Substitutions in a minibinder against ureidoglycolate lyase

The target is ureidoglycolate lyase from Pseudomonadota: MNQRIALLIEPLEPSRFAPFGDVIEAAQARTVFSINTGTAQRFHDLAHIDTAQHGGRTVLSIFRAQPRRFPFAIDVIERHPLGSQAFYPLSGQPYLVIVSESPTHVPRAFAARADQGVNFHPGTWHHALIALNIECDFLVIDRDGGDENCDEARLSEAFVLLSPDAPAHSGSPR

The starting binder is: EERYAILMIPLKEYEEAKEFLKKNGFKAIAQVFPEVGFVLLGFKEEEEQLKFLEEFQEYLERKQ

All structures and outcomes here are computed predictions, untested by experiment.

1. The first round applies p.Leu7Arg to the starting design, the initial reference. Leu7, in the binder's first strand, rests against target Asn133. In silico, the substitution should lower affinity. No reliable binding mode emerges, perhaps because a long, charged side chain fits poorly here.

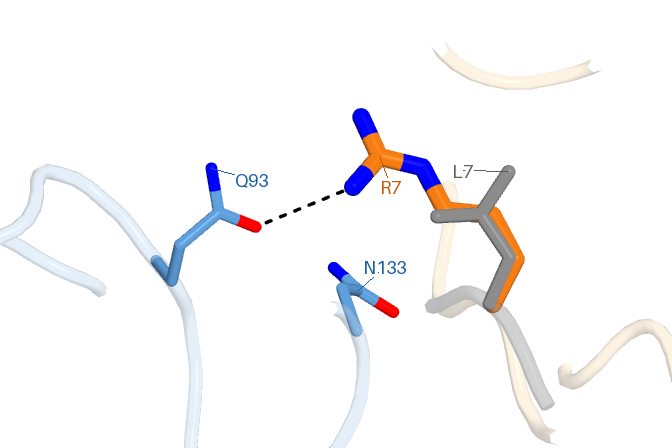
The p.Leu7Arg site, with the old side chain gray, the new one orange, and target Gln93 and Asn133 blue. Each close-up shows one of several predicted models, with close polar atoms joined by dashes; only those that persist from model to model count as bonds in the text.

2. Substitution p.Tyr4Trp enlarges a first-strand residue whose backbone hydrogen-bonds to that of target Phe70. Interaction is predicted to be essentially unaffected. Tryptophan keeps the bond and reaches target Pro164, but contacts lost elsewhere, with target Ile9, Pro11 and Arg16, may offset this.

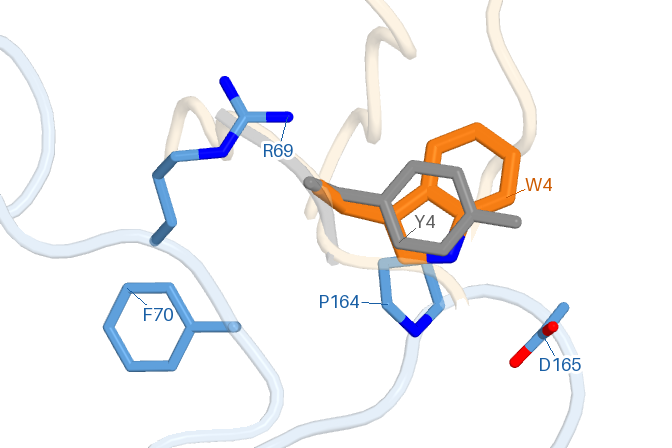
Substitution p.Tyr4Trp beside target Phe70 and Pro164.

3. This round combines p.Glu1Tyr, p.Leu7Pro and p.Glu35Ser. Binder loop residues Glu1 and Glu35 form salt bridges with target Arg4 and Arg16 respectively; Glu35 also touches target Pro11, and Leu7 target Asn133. Against the reference, the variant loses on predicted affinity. It cannot be placed with confidence, and the individual effects are not separable here.

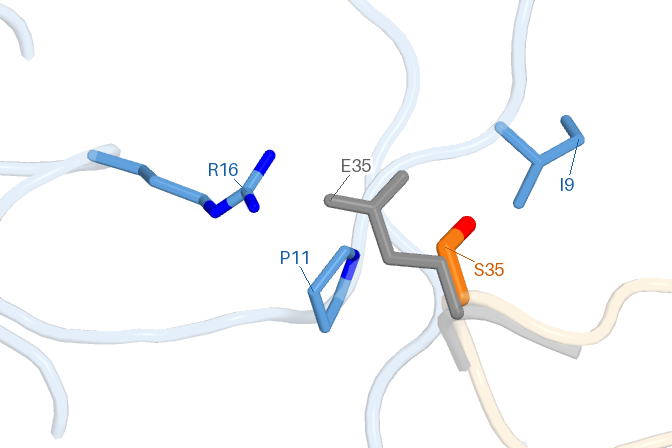
Substitution p.Glu35Ser, overlaid on the reference pose, with target Ile9, Pro11 and Arg16.

4. With p.Leu7His, an imidazole replaces the leucine lying against target Asn133. The computed verdict is an equivalent binder. Histidine preserves that packing, and binder Arg3 gains a hydrogen bond to the backbone of target Arg69. The position apparently need not be aliphatic.

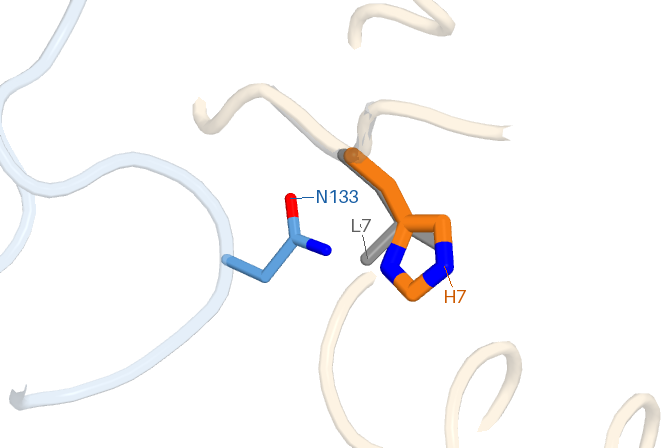
Substitution p.Leu7His beside target Asn133.

5. Next, p.Leu7Pro alone alters the same neighbour of target Asn133. In silico, it should weaken binding. The resulting pose is uncertain; proline lacks an amide hydrogen and restricts the backbone, so it probably distorts the strand.

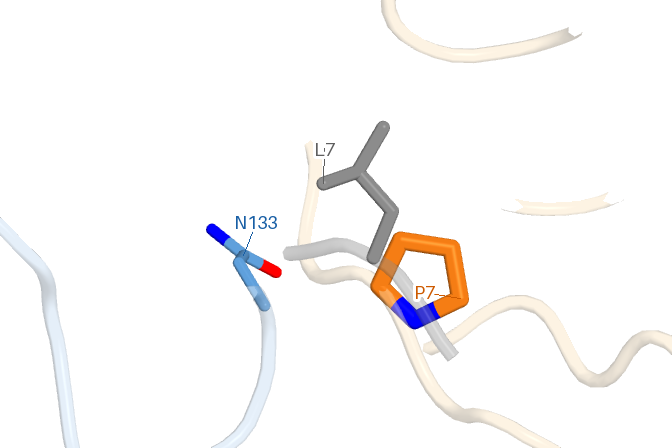
Substitution p.Leu7Pro beside target Asn133.

6. Substitution p.Glu35Asn neutralises the loop residue that meets target Pro11 and pairs with target Arg16. Interaction is expected to be about unchanged. Asparagine instead hydrogen-bonds to the backbone of target Ile9, suggesting that the salt bridge is replaceable.

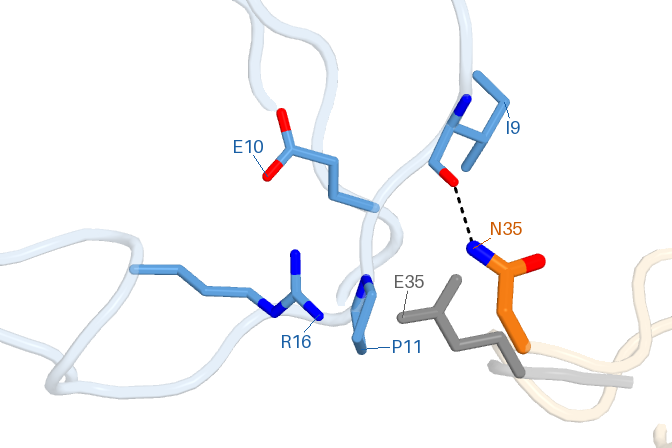
Substitution p.Glu35Asn among target Ile9, Pro11 and Arg16.

7. In p.Tyr4Glu, an acid replaces the ring of the residue paired with the backbone of target Phe70. The variant loses to the reference on modelled affinity. No dependable pose results. Since tryptophan is tolerated, an aromatic side chain may help hold the strand in place for pairing.

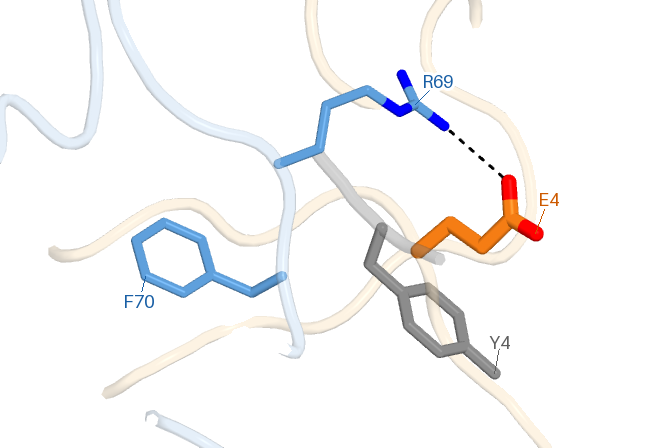
Substitution p.Tyr4Glu near target Arg69 and Phe70.

8. Substitution p.Glu2Phe changes a loop residue that only grazes target Phe70 and Pro71. The predicted verdict is an impaired binder. Its placement is unresolved, and the faint original contacts do not explain the loss.

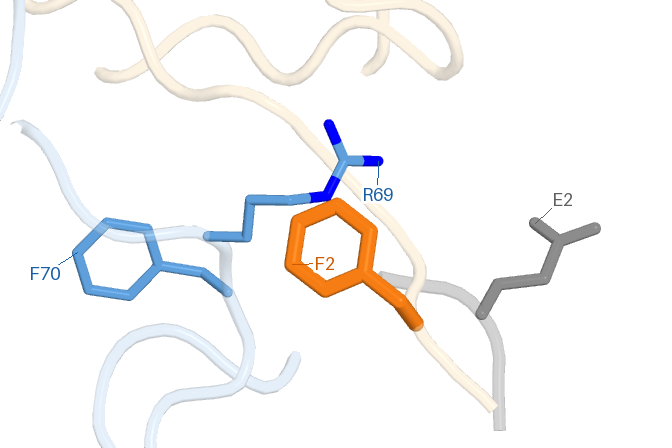
Substitution p.Glu2Phe, overlaid on the reference pose, with target Arg69 and Phe70.

9. At the same position, on the fringe of target Phe70 and Pro71, p.Glu2Tyr introduces a hydroxylated ring. In silico, this should reduce affinity. Again no clear pose emerges; bulky aromatics may suit this peripheral site poorly.

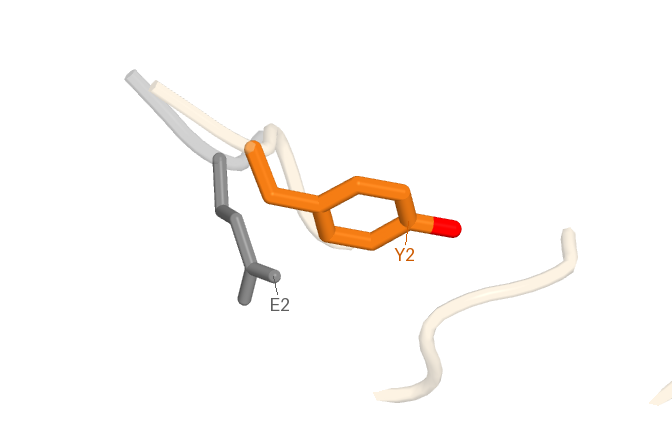
The p.Glu2Tyr site, with no target residue near enough to draw.

10. Substitution p.Ile6Val shortens a first-strand side chain lying against target Phe70. Interaction is predicted to be favoured, and the variant becomes the reference. Valine retains that contact and adds target Leu132. It keeps the β-branching that suits strands, while its smaller size may allow closer seating.

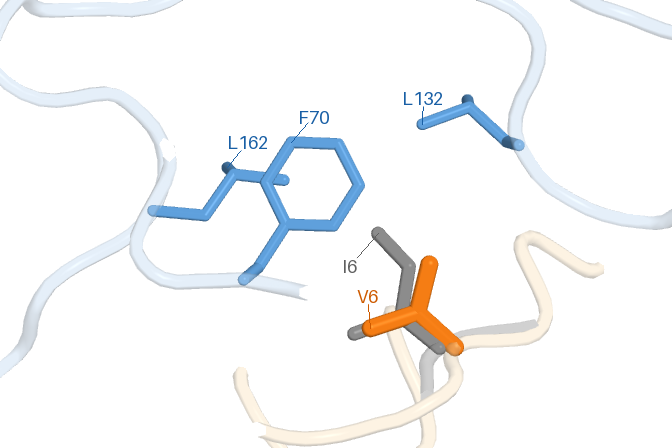
Substitution p.Ile6Val among target Phe70, Leu132 and Leu162.

11. Substitution p.Met8Asp alters a first-strand residue that nestles against target Pro94 and Leu132 and hydrogen-bonds through its backbone to target Asn133. Against the reference, it loses heavily on predicted affinity. No credible pose remains, plausibly because a short carboxylate is costly to bury on this nonpolar patch.

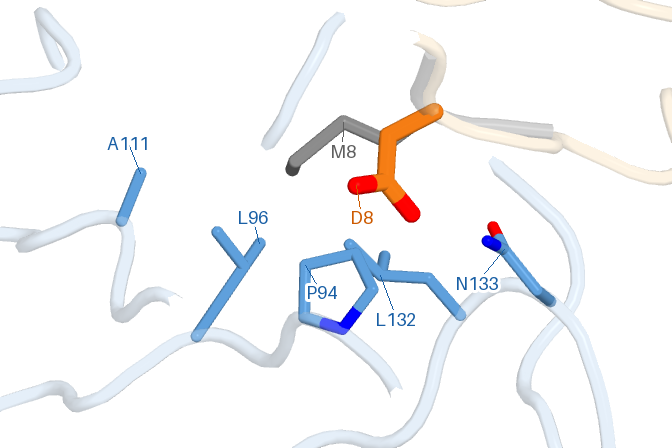
Substitution p.Met8Asp, overlaid on the reference pose, with target Pro94, Leu132 and Asn133.

12. This round joins p.Val6Phe, p.Leu50Glu and p.Leu53Ile. Binder Val6 contacts target Phe70 and Leu132; both leucines, in the second helix, brush target Ile134, and Leu50 also skims target Asn133. The computed verdict is a severely impaired binder. Its pose is undetermined. Crowding at position 6 or charge at position 50 could contribute, but neither is isolated.

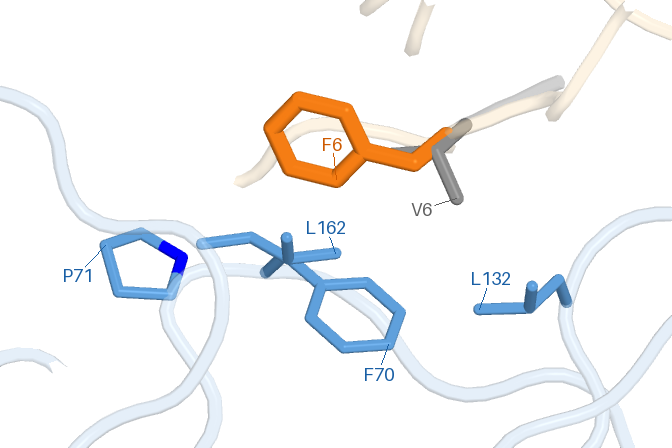
Substitution p.Val6Phe, overlaid on the reference pose, with target Phe70 and Leu132.

13. Substitution p.Leu53Phe enlarges a helix residue that scarcely reaches target Ile134. In silico, it should raise affinity, and it is carried forward. The ring now packs against that isoleucine, probably filling space that leucine leaves open.

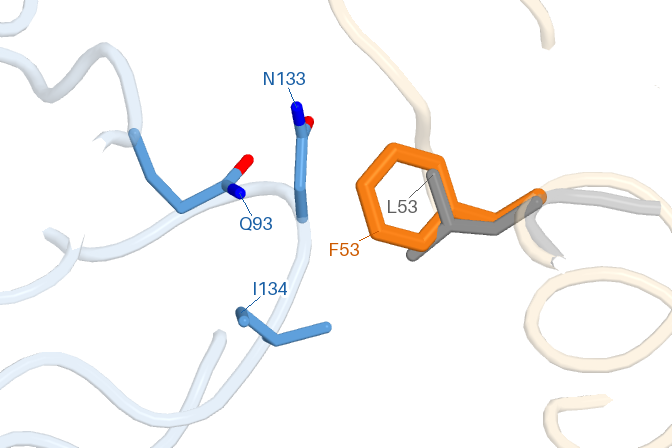
Substitution p.Leu53Phe beside target Gln93, Asn133 and Ile134.

14. In the same helix, p.Gln49Lys replaces a residue hydrogen-bonded to the backbone of target Asn133. Interaction is expected to be favoured, making this the reference. Lysine bonds to the backbones of target Leu132 and Asn133, whose carbonyls likely suit its ammonium group. The pose shifts: binder Phe53 gains target Gln93 and Asn133, while binder Val6 loses target Leu132.

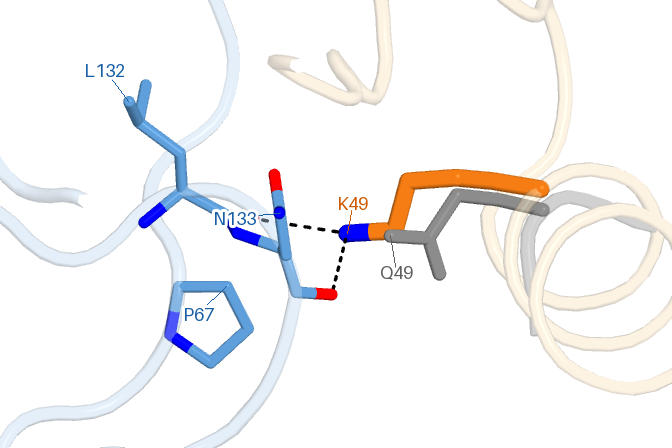
Substitution p.Gln49Lys near target Pro67, Leu132 and Asn133.

15. The loop substitutions p.Glu1Trp, p.Glu35Met and p.Val36Phe come together. Binder Glu1 engages target Arg4 and Pro71, Glu35 target Pro11 and Arg16, and Val36 target Ile9, Glu10, Pro11 and Ala111. The variant loses to the reference on computed affinity. Trp1 lies against target Arg4, Pro71 and Val160, Met35 finds no lasting partner, and Phe36 loses target Ala111. Missing salt bridges or a poorer fit at position 36 may be responsible.

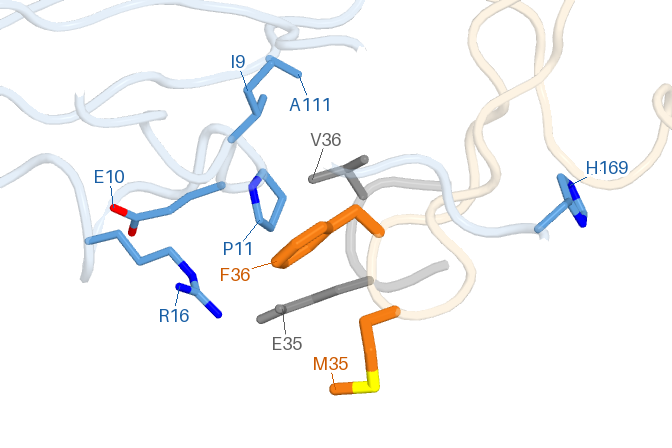
Substitutions p.Val36Phe and p.Glu35Met with target Ile9, Pro11, Arg16 and Ala111.

16. Substitution p.Glu2Asn puts a small amide at the loop position just touching target Phe70 and Pro71. The predicted verdict is a comparable binder, so the reference stands. Those contacts stay marginal, while binder Lys49 adds packing against target Asn133. Position 2 apparently needs no charge if it stays polar and modest in size.

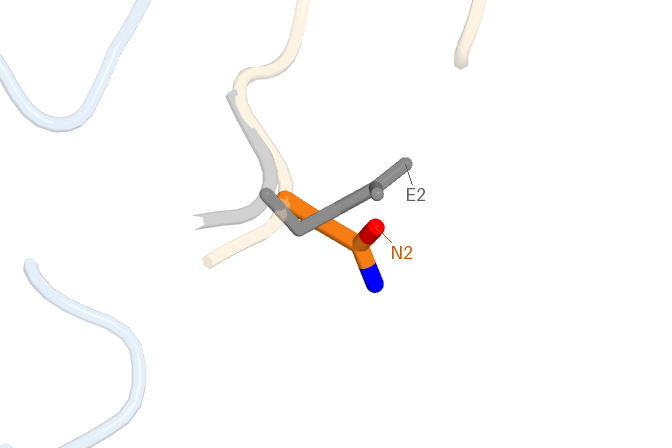
The p.Glu2Asn site, with no target residue within drawing range.

17. This round combines p.Glu1Arg, p.Phe33Gln and p.Leu40Lys. Binder Glu1 engages target Arg4 and Pro71; Phe33, in the second strand, covers target Ile9, Leu162 and His169; Leu40, in the third, meets target Leu162. In silico, the set should lower affinity. Arg1 merely grazes target Pro71, Gln33 skims target Ile9, and Lys40 bonds to the backbone of target Leu162. Binder Tyr4 and Val6 gain contacts, but Glu35 loses its own. Lost salt bridges and nonpolar packing may outweigh the gains.

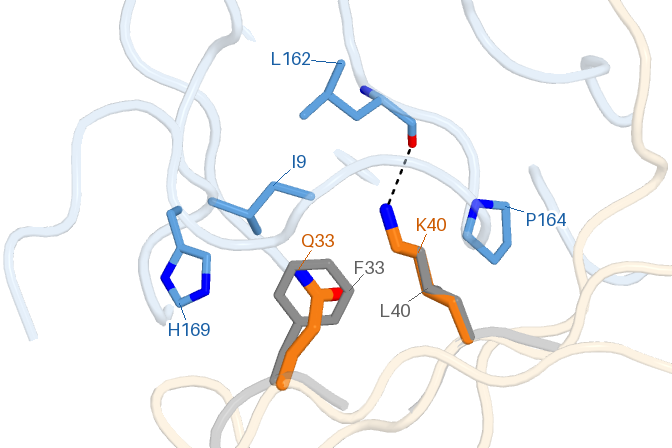
Substitutions p.Phe33Gln and p.Leu40Lys with target Ile9, Leu162 and His169.

18. Here p.Arg3Glu, p.Ala5Ser and p.Phe33Leu are combined. Binder loop residue Arg3 lies against target Arg69 and Phe70, its backbone bonding to the former; first-strand Ala5 brushes target Arg69; Phe33 covers target Ile9, Leu162 and His169. The variant wins on predicted affinity and becomes the reference. Glu3 keeps the backbone bond and adds a salt bridge to target Arg69, Ser5 remains marginal, and Leu33 retains only target Ile9. Replacing like charges with an opposite pair is a plausible cause, though no variant isolates it.

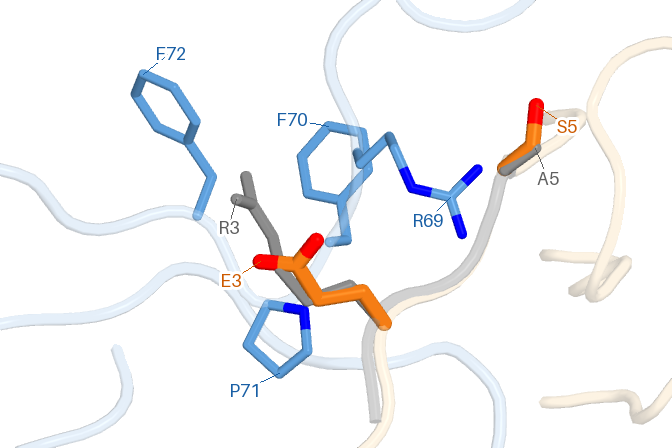
Substitutions p.Arg3Glu and p.Ala5Ser beside target Arg69 and Phe70.

19. Substitution p.Gln31Met changes a second-strand residue with no persistent target contact. Against the reference, it ties on modelled affinity and is not retained. Methionine reaches target Pro164, but binder Glu1 loses its salt bridge to target Arg4, possibly cancelling the gain.

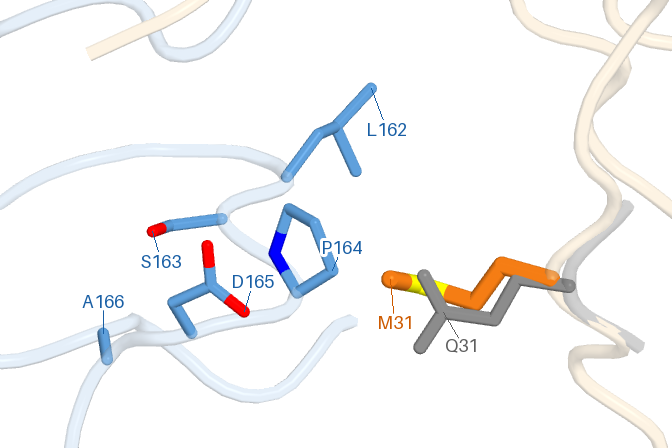
Substitution p.Gln31Met near target Leu162, Pro164 and Asp165.

The best design is that of round 18, carrying p.Arg3Glu, p.Ala5Ser, p.Ile6Val, p.Phe33Leu, p.Gln49Lys and p.Leu53Phe. It is predicted to bind far better than the start, with a confidently modelled interface. Its sequence is: EEEYSVLMIPLKEYEEAKEFLKKNGFKAIAQVLPEVGFVLLGFKEEEEKLKFFEEFQEYLERKQ

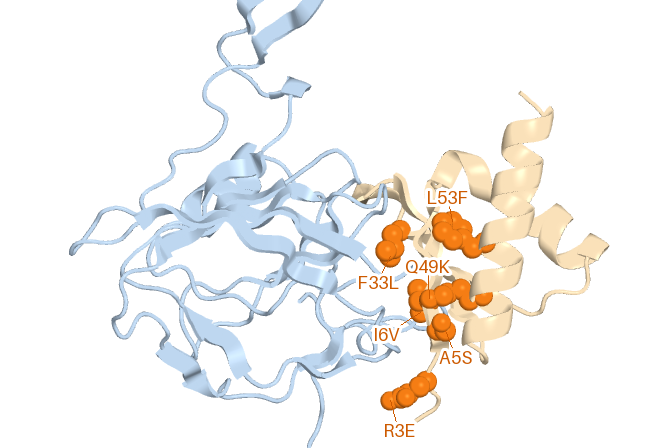
The final complex, with the target pale blue, the binder pale orange and side chains that differ from the start as orange spheres.

The predictions favour a binder whose first strand spans target Phe70 and Asn133. That strand does best with an aromatic residue at position 4, compact valine at 6, leucine or histidine at 7, and methionine at 8 against target Pro94 and Leu132. From the second helix, Lys49 donates hydrogen bonds to the target backbone, and Phe53 covers target Gln93, Asn133 and Ile134. Nonpolar binder residues extend the interface: Leu33 and Val36 around target Ile9, and the untested Phe38 against target Pro94, Ala111 and Arg113. Acids at binder positions 1 and 3 complement target Arg4 and Arg69, although they are varied only in combination.

The predictions disfavour aromatics at binder position 2, acids at 4 and 8, and arginine or proline at 7. More tentatively, since the evidence comes from combined substitutions, they also argue against phenylalanine at 6 or 36 and polar or charged replacements at 33, 40 and 50.